# Fitting a nanobody to an acidic protein surface

A surface rich in carboxylates poses a chemical problem: its charged groups are well served by water, so a binder must offer them good partners while also fitting the nonpolar side chains between them. Here that surface is a stretch of helix and loop on a HEPN domain-containing protein from an unclassified Candidatus Kentron, and the binder is a nanobody. All structures and outcomes below are model predictions, not experimental findings.

Target sequence, possibly one domain of the protein: MNTAKQQLIQSWIDKASHDLGAVRILAASAEPVLDVAIYHCQQAAEKAVKAFLVFCDEDVIETHDIPLLIEIATEHVPPA

Starting nanobody: QVQLVESGGGSVQAGGSLRLSCAASGSGFTLGHAGWYRQAPGKQRELVAAISRRGRTGYADFVKGRFTISRDNAKNTVYLQMNSLKPEDTAVYYCKAYVRYPYDPGRLYKYWGQGTQVTVSS

Predicted complex (target, then binder):
């Protein structure tokens, strides 16, 4: 795996980690705002899927349609 | 090996419509997800529309509901219906598709078509 590809994958993972950091802070607050925390969970999941797509040599589509991204990603998983 | 053959390009006036087709030739494969891309002179190739194996679609923001991607799995063909065409849509349109062969079930194989010209005049 070349360095540019590994850096791009790590960039998406870092962005997902930042969203999870926000979830931790929001959930630990004195007045938790769970709808905002769930939004960041969704963002973290999207970014993790995009990291996987980069690993698979897919174009990173600028979309927030997570079901589409997941359907494309699951094609790269061998059938059972 | 699979070949992707695009057709349906041409010249139209602004406001017109074109339907592009991308047929995967051959047999002994399953057609996976596919997409249409375009490249105008001096620009990078950009995604126009994508469709998953199961038919879920996605579009670039500039499409704004004017284009529709679809597939006919019986014919191993992917379509792009382009309506309300604008001069800015002038480009070479490329089909990209993934294919799975039964003899190598762990891998998707990526193919590109050679492209078809779309020219929209005012």
């Amino acid at each position: 795996m070349n360095t540019a590809k590994q850096q791009l994958i790590q960039s998406w993972i870092d962005k997902a980690s930042h969203d999870l950091g926000a979830v931790r802070i929001l959930a630990a607050s004195a007045e938790p705002v769970l709808d905002v925390a769930i939004y960041h969970c969704q963002q973290a999941a999207e970014k993790a899927v995009k990291a996987f797509l980069v690993f698979c040599d897919e174009d990173v589509i600028e979309t927030h349609d997570i079901p589409l991204l997941i359907e494309i990603a699951t094609e790269h998983v061998p059938p059972a | 090996q699979v070949q992707l053959v695009e057709s349906g390009g041409g010249s139209v006036q602004a406001g017109g419509s074109l339907r592009l087709s991308c047929a995967a030739s051959g047999s002994g494969f399953t057609l996976g997800h596919a997409g249409w891309y375009r490249q105008a002179p001096g620009k990078q190739r950009e995604l126009v529309a994508a469709i998953s194996r199961r038919g879920r679609t996605g579009y670039a923001d500039f499409v704004k509901g004017r284009f529709t991607i679809s597939r006919d799995n019986a014919k191993n063909t992917v379509y792009l219906q382009m309506n309300s065409l604008k001069p800015e849509d002038t480009a070479v349109y490329y089909c990209k598709a993934y294919v799975r062969y039964p003899y190598d079930p762990g891998r998707l194989y990526k193919y590109w078509g050679q492209g078809t010209q779309v020219t929209v005049s005012s």

Numbering runs sequentially along each chain and follows no antibody scheme. Each round edits the working design, the best so far, and is compared with it.

## CDR3 and CDR1 at the helix end and acidic loop

Q: Binder Leu108, in CDR3, rests against target Glu75 and His76 at the end of a helix. Is L108A predicted to improve or worsen binding?

A: It is predicted to worsen it. Alanine only grazes Glu75 and loses His76, probably because a methyl group cannot reach far enough. A new salt bridge from binder Arg56 to target Glu71 does not compensate.

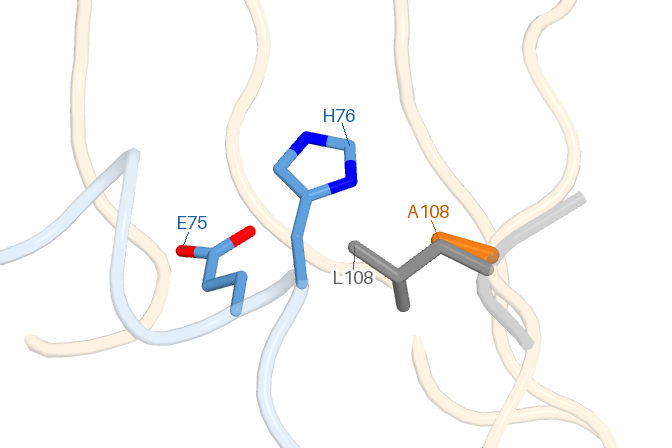
L108A beside target Glu75 and His76, with the old side chain gray, the new one orange and target residues blue. Here and below, any dashes link polar atoms that lie close in one sampled model; the text counts only contacts that most of the models share.

Q: Binder Lys96, in CDR3, forms a salt bridge with Asp59 in a target loop. What consequence does K96R have for predicted binding?

A: Essentially none. Arginine pairs with target Glu58 instead, which binder His33 now also lies against. Trading one acidic partner for its neighbor appears to be an even exchange, and lysine stays.

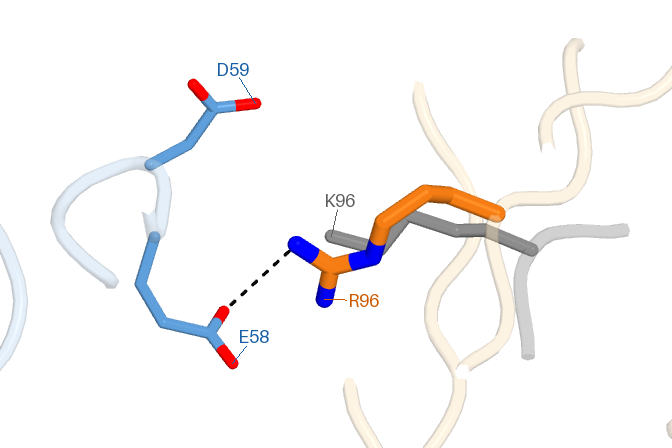
K96R with target Glu58 and Asp59.

Q: Binder Leu108 still covers target Glu75 and His76. How is L108T expected to change binding?

A: It erodes predicted binding. Threonine makes a hydrogen bond to His76 but gives up leucine's packing. The nonpolar cover seems to be worth more than the polar link.

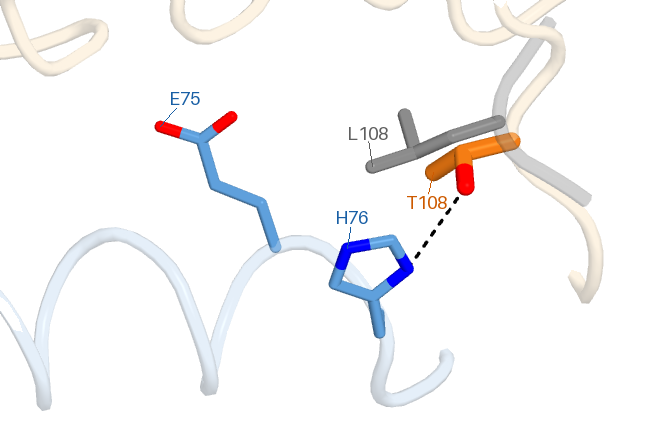
L108T with target Glu75 and His76.

Q: Binder Gly32, in CDR1, only brushes target Glu75. What is the predicted effect of G32S on binding?

A: Neutral. Serine hydrogen-bonds to Glu75, and binder Arg53 gains a salt bridge there. However, binder His33 loses its hydrogen bonds to Glu75, and binder Tyr98 loses its bond to target Glu58. Gains and losses plausibly cancel, so glycine remains.

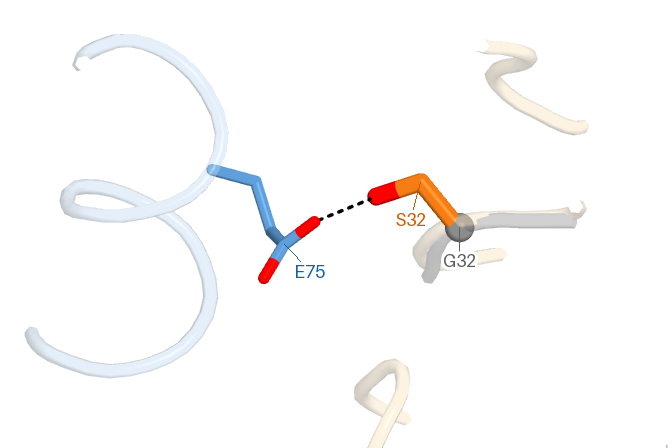
G32S with target Glu75.

## CDR2 and CDR1 along the helix

Q: Binder Arg56, in CDR2, forms a salt bridge with target Asp65 and lies across Pro67, Leu68 and Glu71. Where should R56I rank against the working design in predicted binding?

A: About level, so it is not adopted. Isoleucine keeps the packing without the salt bridge, suggesting that arginine's charge is dispensable here. Elsewhere, binder Lys110 pairs with target Asp59, while the binder's framework residues Tyr37 and Leu47 lose target Asp59 and Ile61, respectively.

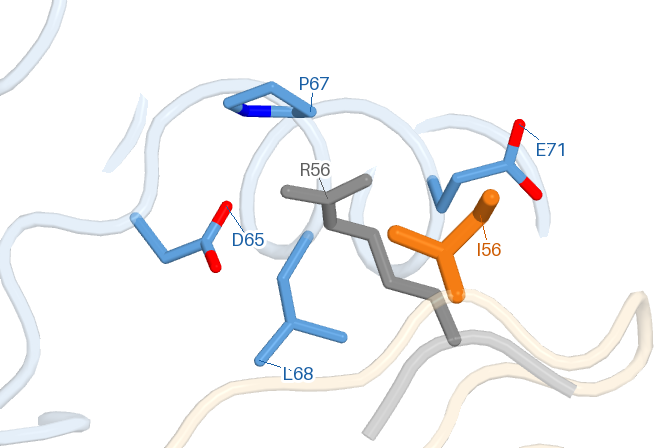
R56I with target Asp65, Pro67, Leu68 and Glu71.

Q: Binder Gly58, in CDR2, makes only glancing contact with target Leu68. Does G58K compromise predicted recognition of the target?

A: Yes, it does. The modelled complex is too uncertain to assign the lysine any contacts. A long, charged side chain may be a poor neighbor for Leu68, but that is conjecture.

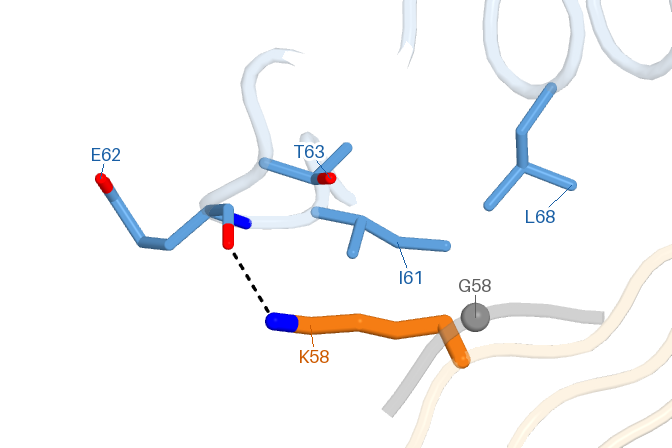
G58K with target Ile61, Glu62, Thr63 and Leu68.

Q: Binder Arg54, in CDR2, just skims target Glu71. Can you tell whether R54K improves or worsens predicted binding?

A: Neither; it looks neutral. Lysine skims Glu71 just as lightly. With so little contact, the identity of the positive group probably matters little, and arginine stays.

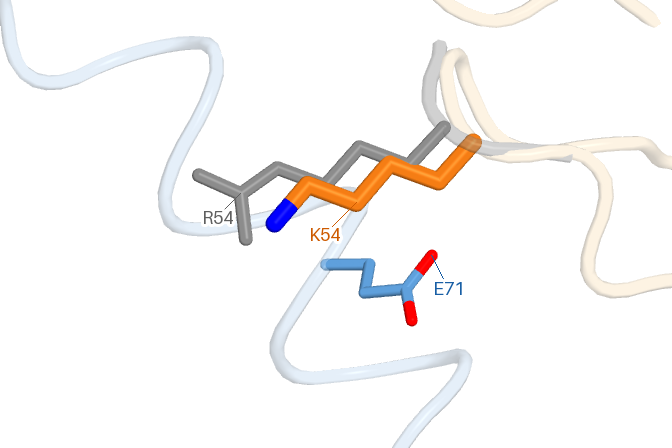
R54K with target Glu71.

Q: Binder Ser52, in CDR2, sits against target Glu71 and hydrogen-bonds to it. What consequence does S52K have for predicted binding?

A: Predicted binding becomes much weaker, and no reliable placement of the binder emerges. A positive charge beside a glutamate sounds attractive, but serine is already in close contact, and there may be no room for lysine.

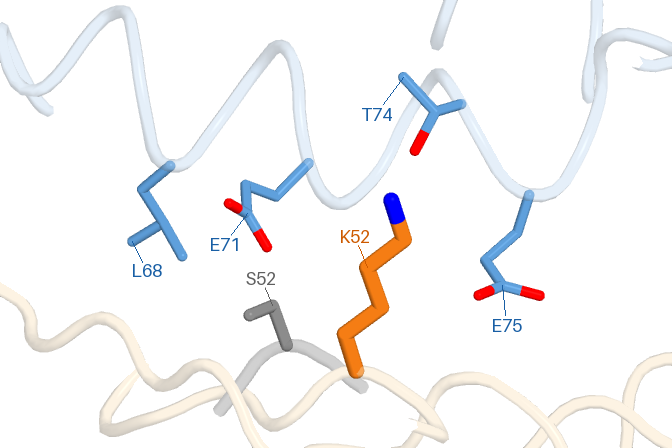
S52K with target Leu68, Glu71, Thr74 and Glu75.

Q: Binder Arg54 still has only its light contact with target Glu71. Briefly, how is R54L expected to change binding?

A: It leaves predicted binding about as is. Leucine settles against Glu71, yet earns no place in the working design. Arginine, lysine and leucine all fare alike, which suggests a tolerant position at the rim.

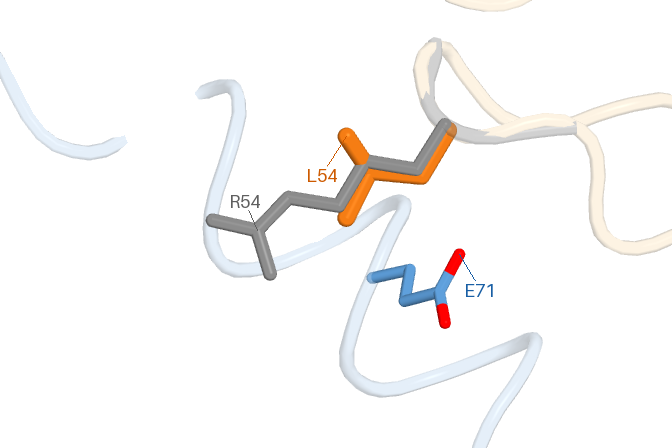
R54L with target Glu71.

Q: Binder His33, in CDR1, hydrogen-bonds to target Glu58 and Glu75, contacts Ile72 and Glu75 with its ring, and makes a backbone hydrogen bond as well. What is the predicted effect of H33K on binding?

A: Negative. The model cannot place this variant dependably, so its contacts are unknown. Histidine's compact ring links the target's loop and helix, a job that a flexible lysine probably cannot do.

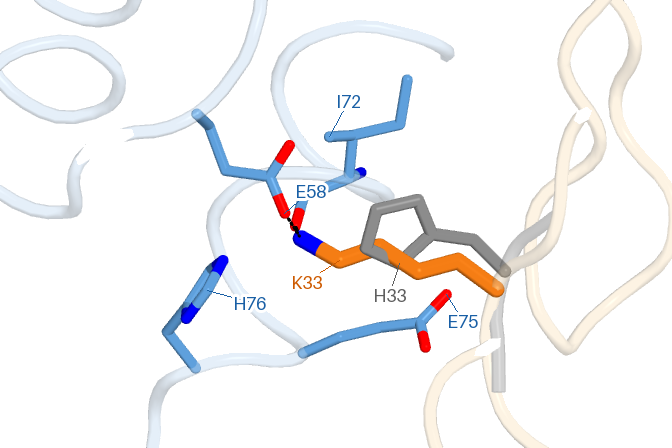
H33K with target Glu58, Ile72, Glu75 and His76.

## CDR3 between the acidic loop and the target's tail

Q: Binder Tyr98, in CDR3, leans on target Glu58 and hydrogen-bonds to it. How should Y98R rank against the working design in predicted binding?

A: Above it, and Y98R joins the working design. Arginine forms a salt bridge with Glu58 and a hydrogen bond to the backbone of target Cys56. Binder His33 also closes against Glu58, while binder Lys96 shifts from target Asp59 to Glu58 and binder Leu47 leaves target Ile61. The likely benefit is a charged partner for the acidic loop in place of a neutral one.

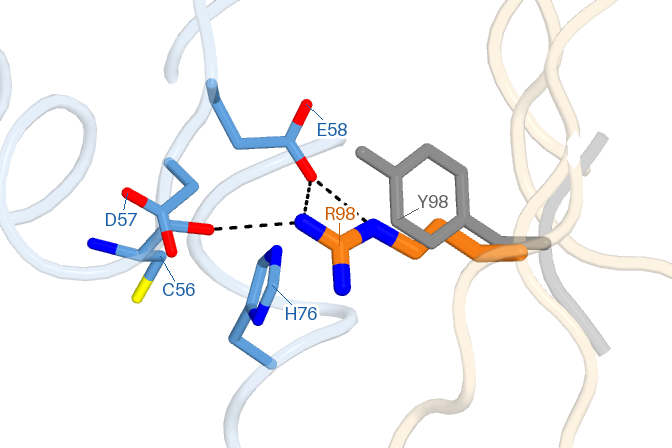
Y98R with target Cys56, Asp57, Glu58 and His76.

Q: Binder Arg100, in CDR3, hydrogen-bonds to the backbone of target Glu75 and lies against Pro79. Does R100W compromise predicted recognition?

A: Yes, it does. Tryptophan finds no stable contact with the target, and regained contacts from binder Leu47 and Lys96 do not make up for that. The rigid ring system seems unable to follow arginine's path.

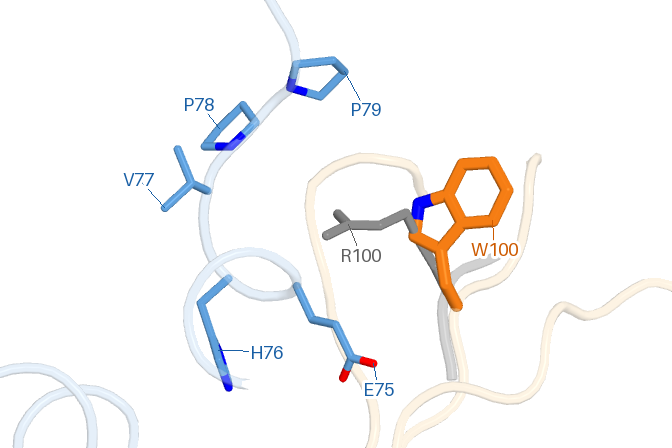
R100W with target Glu75, His76 and Pro79.

Q: Binder Arg100 again starts out touching target Pro79 and the Glu75 backbone. Is R100Y predicted to improve or worsen binding?

A: It is predicted to worsen it. Tyrosine keeps the backbone hydrogen bond and rests against Glu75, so that bond alone is not enough. Both aromatic replacements lose the Pro79 contact and the positive charge, and either loss could explain the decline.

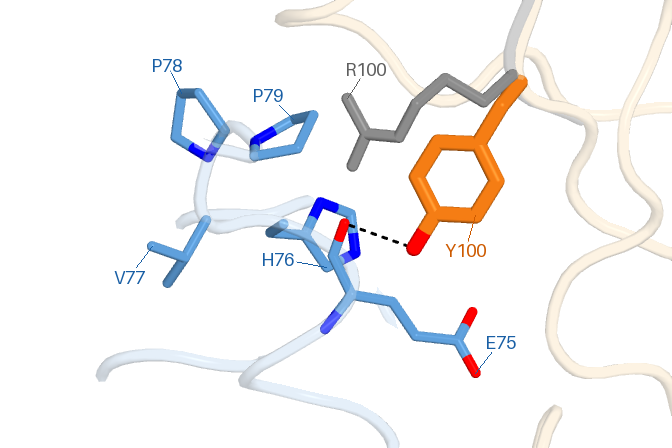
R100Y with target Glu75, His76 and Pro79.

## The helix contacts of CDR3 and CDR2

Q: With binder Arg98 in place, binder Leu108 continues to cover target Glu75 and His76. What consequence does L108V have for predicted binding?

A: Predicted binding becomes much weaker. Valine hardly reaches Glu75, and the nanobody shifts on the target. Binder Arg98 gains a salt bridge with Glu75 but loses the target's Cys56 backbone. Leucine may therefore help hold the whole binder in position.

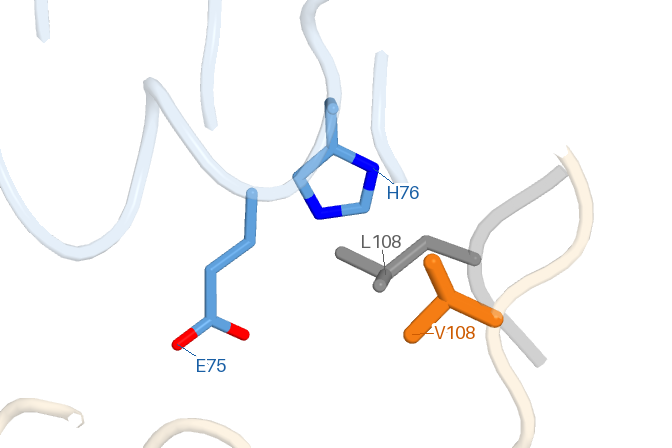
L108V with target Glu75 and His76.

Q: Binder Leu108 lies against target Glu75 and His76 as before. How is L108T expected to change binding now that the binder carries Arg98?

A: It erodes predicted binding here too. This time threonine has no lasting target contact, and the binder moves, with Arg98 leaving the target's Cys56 backbone for that of Glu75. Threonine's earlier hydrogen bond to His76 appears to be no dependable substitute for leucine's fit.

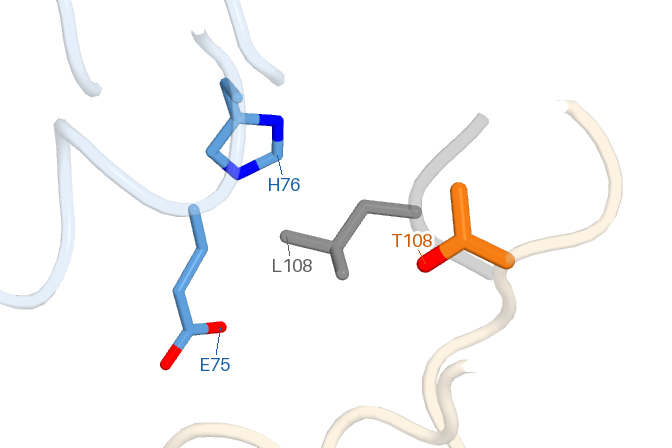
L108T with target Glu75 and His76.

Q: Binder Arg56 pairs with target Asp65 and spans Pro67, Leu68 and Glu71. What is the predicted effect of R56D on binding?

A: Neutral. Aspartate keeps the packing, although it loses the salt bridge and brings a negative charge close to Glu71. The contacts do not explain why this costs so little, but together with isoleucine it suggests that charge matters little at this position. Arginine is retained.

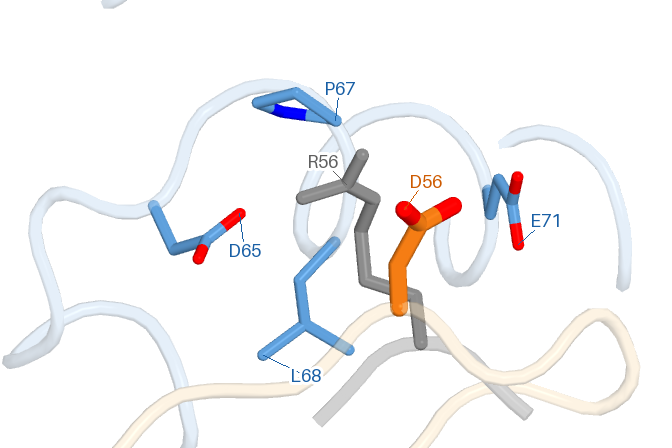
R56D with target Asp65, Pro67, Leu68 and Glu71.

Q: Binder Leu108 touches both target Glu75 and His76. Where should its isomer, introduced by L108I, rank against the working design in predicted binding?

A: Far below it. Isoleucine keeps His76 but loses Glu75, and binder Arg98 loses its bond to the target's Cys56 backbone. Since size and nonpolar character are preserved, shape is the likely cause. Isoleucine, valine and threonine all branch next to the backbone, and alanine is too short; leucine alone carries its branch farther out.

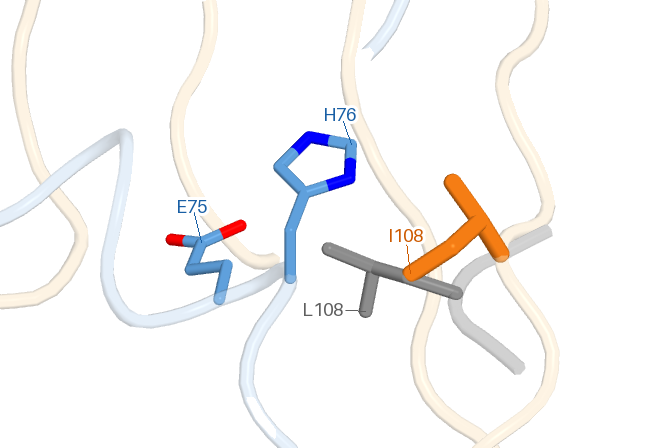
L108I with target Glu75 and His76.

Q: Binder Gly58 lightly touches target Thr63 and Leu68 in the working design. Does G58H compromise predicted recognition?

A: No, predicted recognition improves, and G58H is kept. Histidine nestles against target Ile61 and Leu68. Binder Leu47, Arg54 and Arg56 gain packing with target Ile61, Glu71 and Asp65, respectively, although binder Arg98 loses the target's Cys56 backbone. Given the result with lysine, this space seems to suit a compact, largely neutral ring better than a long charged chain.

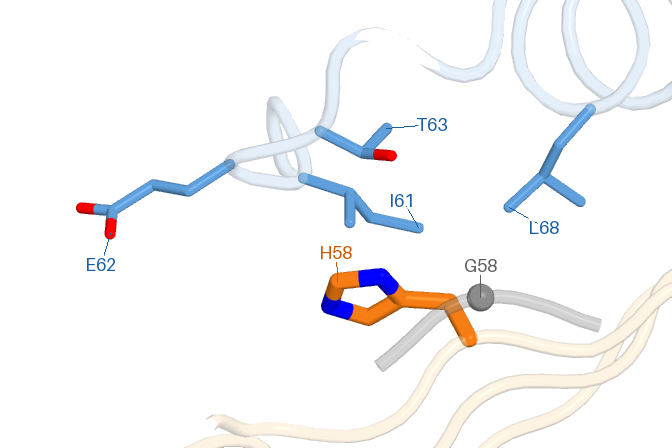
G58H with target Ile61, Glu62, Thr63 and Leu68.

## The resulting complex

The best design overall carries G58H/Y98R. It is predicted to bind far better than the starting nanobody, with moderate confidence in the modelled interface.

Final nanobody: QVQLVESGGGSVQAGGSLRLSCAASGSGFTLGHAGWYRQAPGKQRELVAAISRRGRTHYADFVKGRFTISRDNAKNTVYLQMNSLKPEDTAVYYCKARVRYPYDPGRLYKYWGQGTQVTVSS

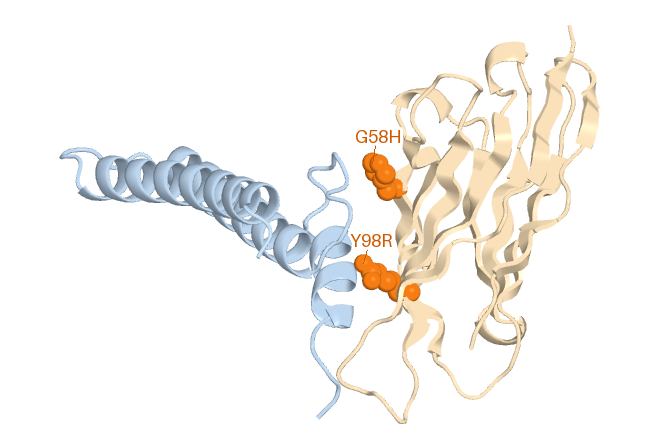
The whole final complex, with the target pale blue, the binder pale orange and the side chains changed by G58H/Y98R as orange spheres.

## What this target wants from a binder

At the acidic loop, the predictions favor positive partners. In the final model, binder Arg98 pairs with target Glu58 and hydrogen-bonds to the Asp57 backbone, while binder Lys96 and Tyr37 engage target Asp59.

Along the helix, they favor exact fit. The binder needs a small polar residue such as Ser52 against target Glu71, the His33 ring linking target Glu58 to Glu75, and Leu108 over target Glu75 and His76. Binder His58 fills the space beside target Ile61 and Leu68, and binder Arg100 reaches the target's Glu75 backbone and Pro79. Binder positions 54 and 56 tolerate varied chemistry, and serine at 32 or arginine at 96 makes little difference in the starting design.

The predictions argue against shorter or beta-branched side chains at binder position 108, aromatic rings at 100, and lysine at 33, 52 or 58. Even on this acidic surface, an added positive charge is favored only where the side chain carrying it also fits.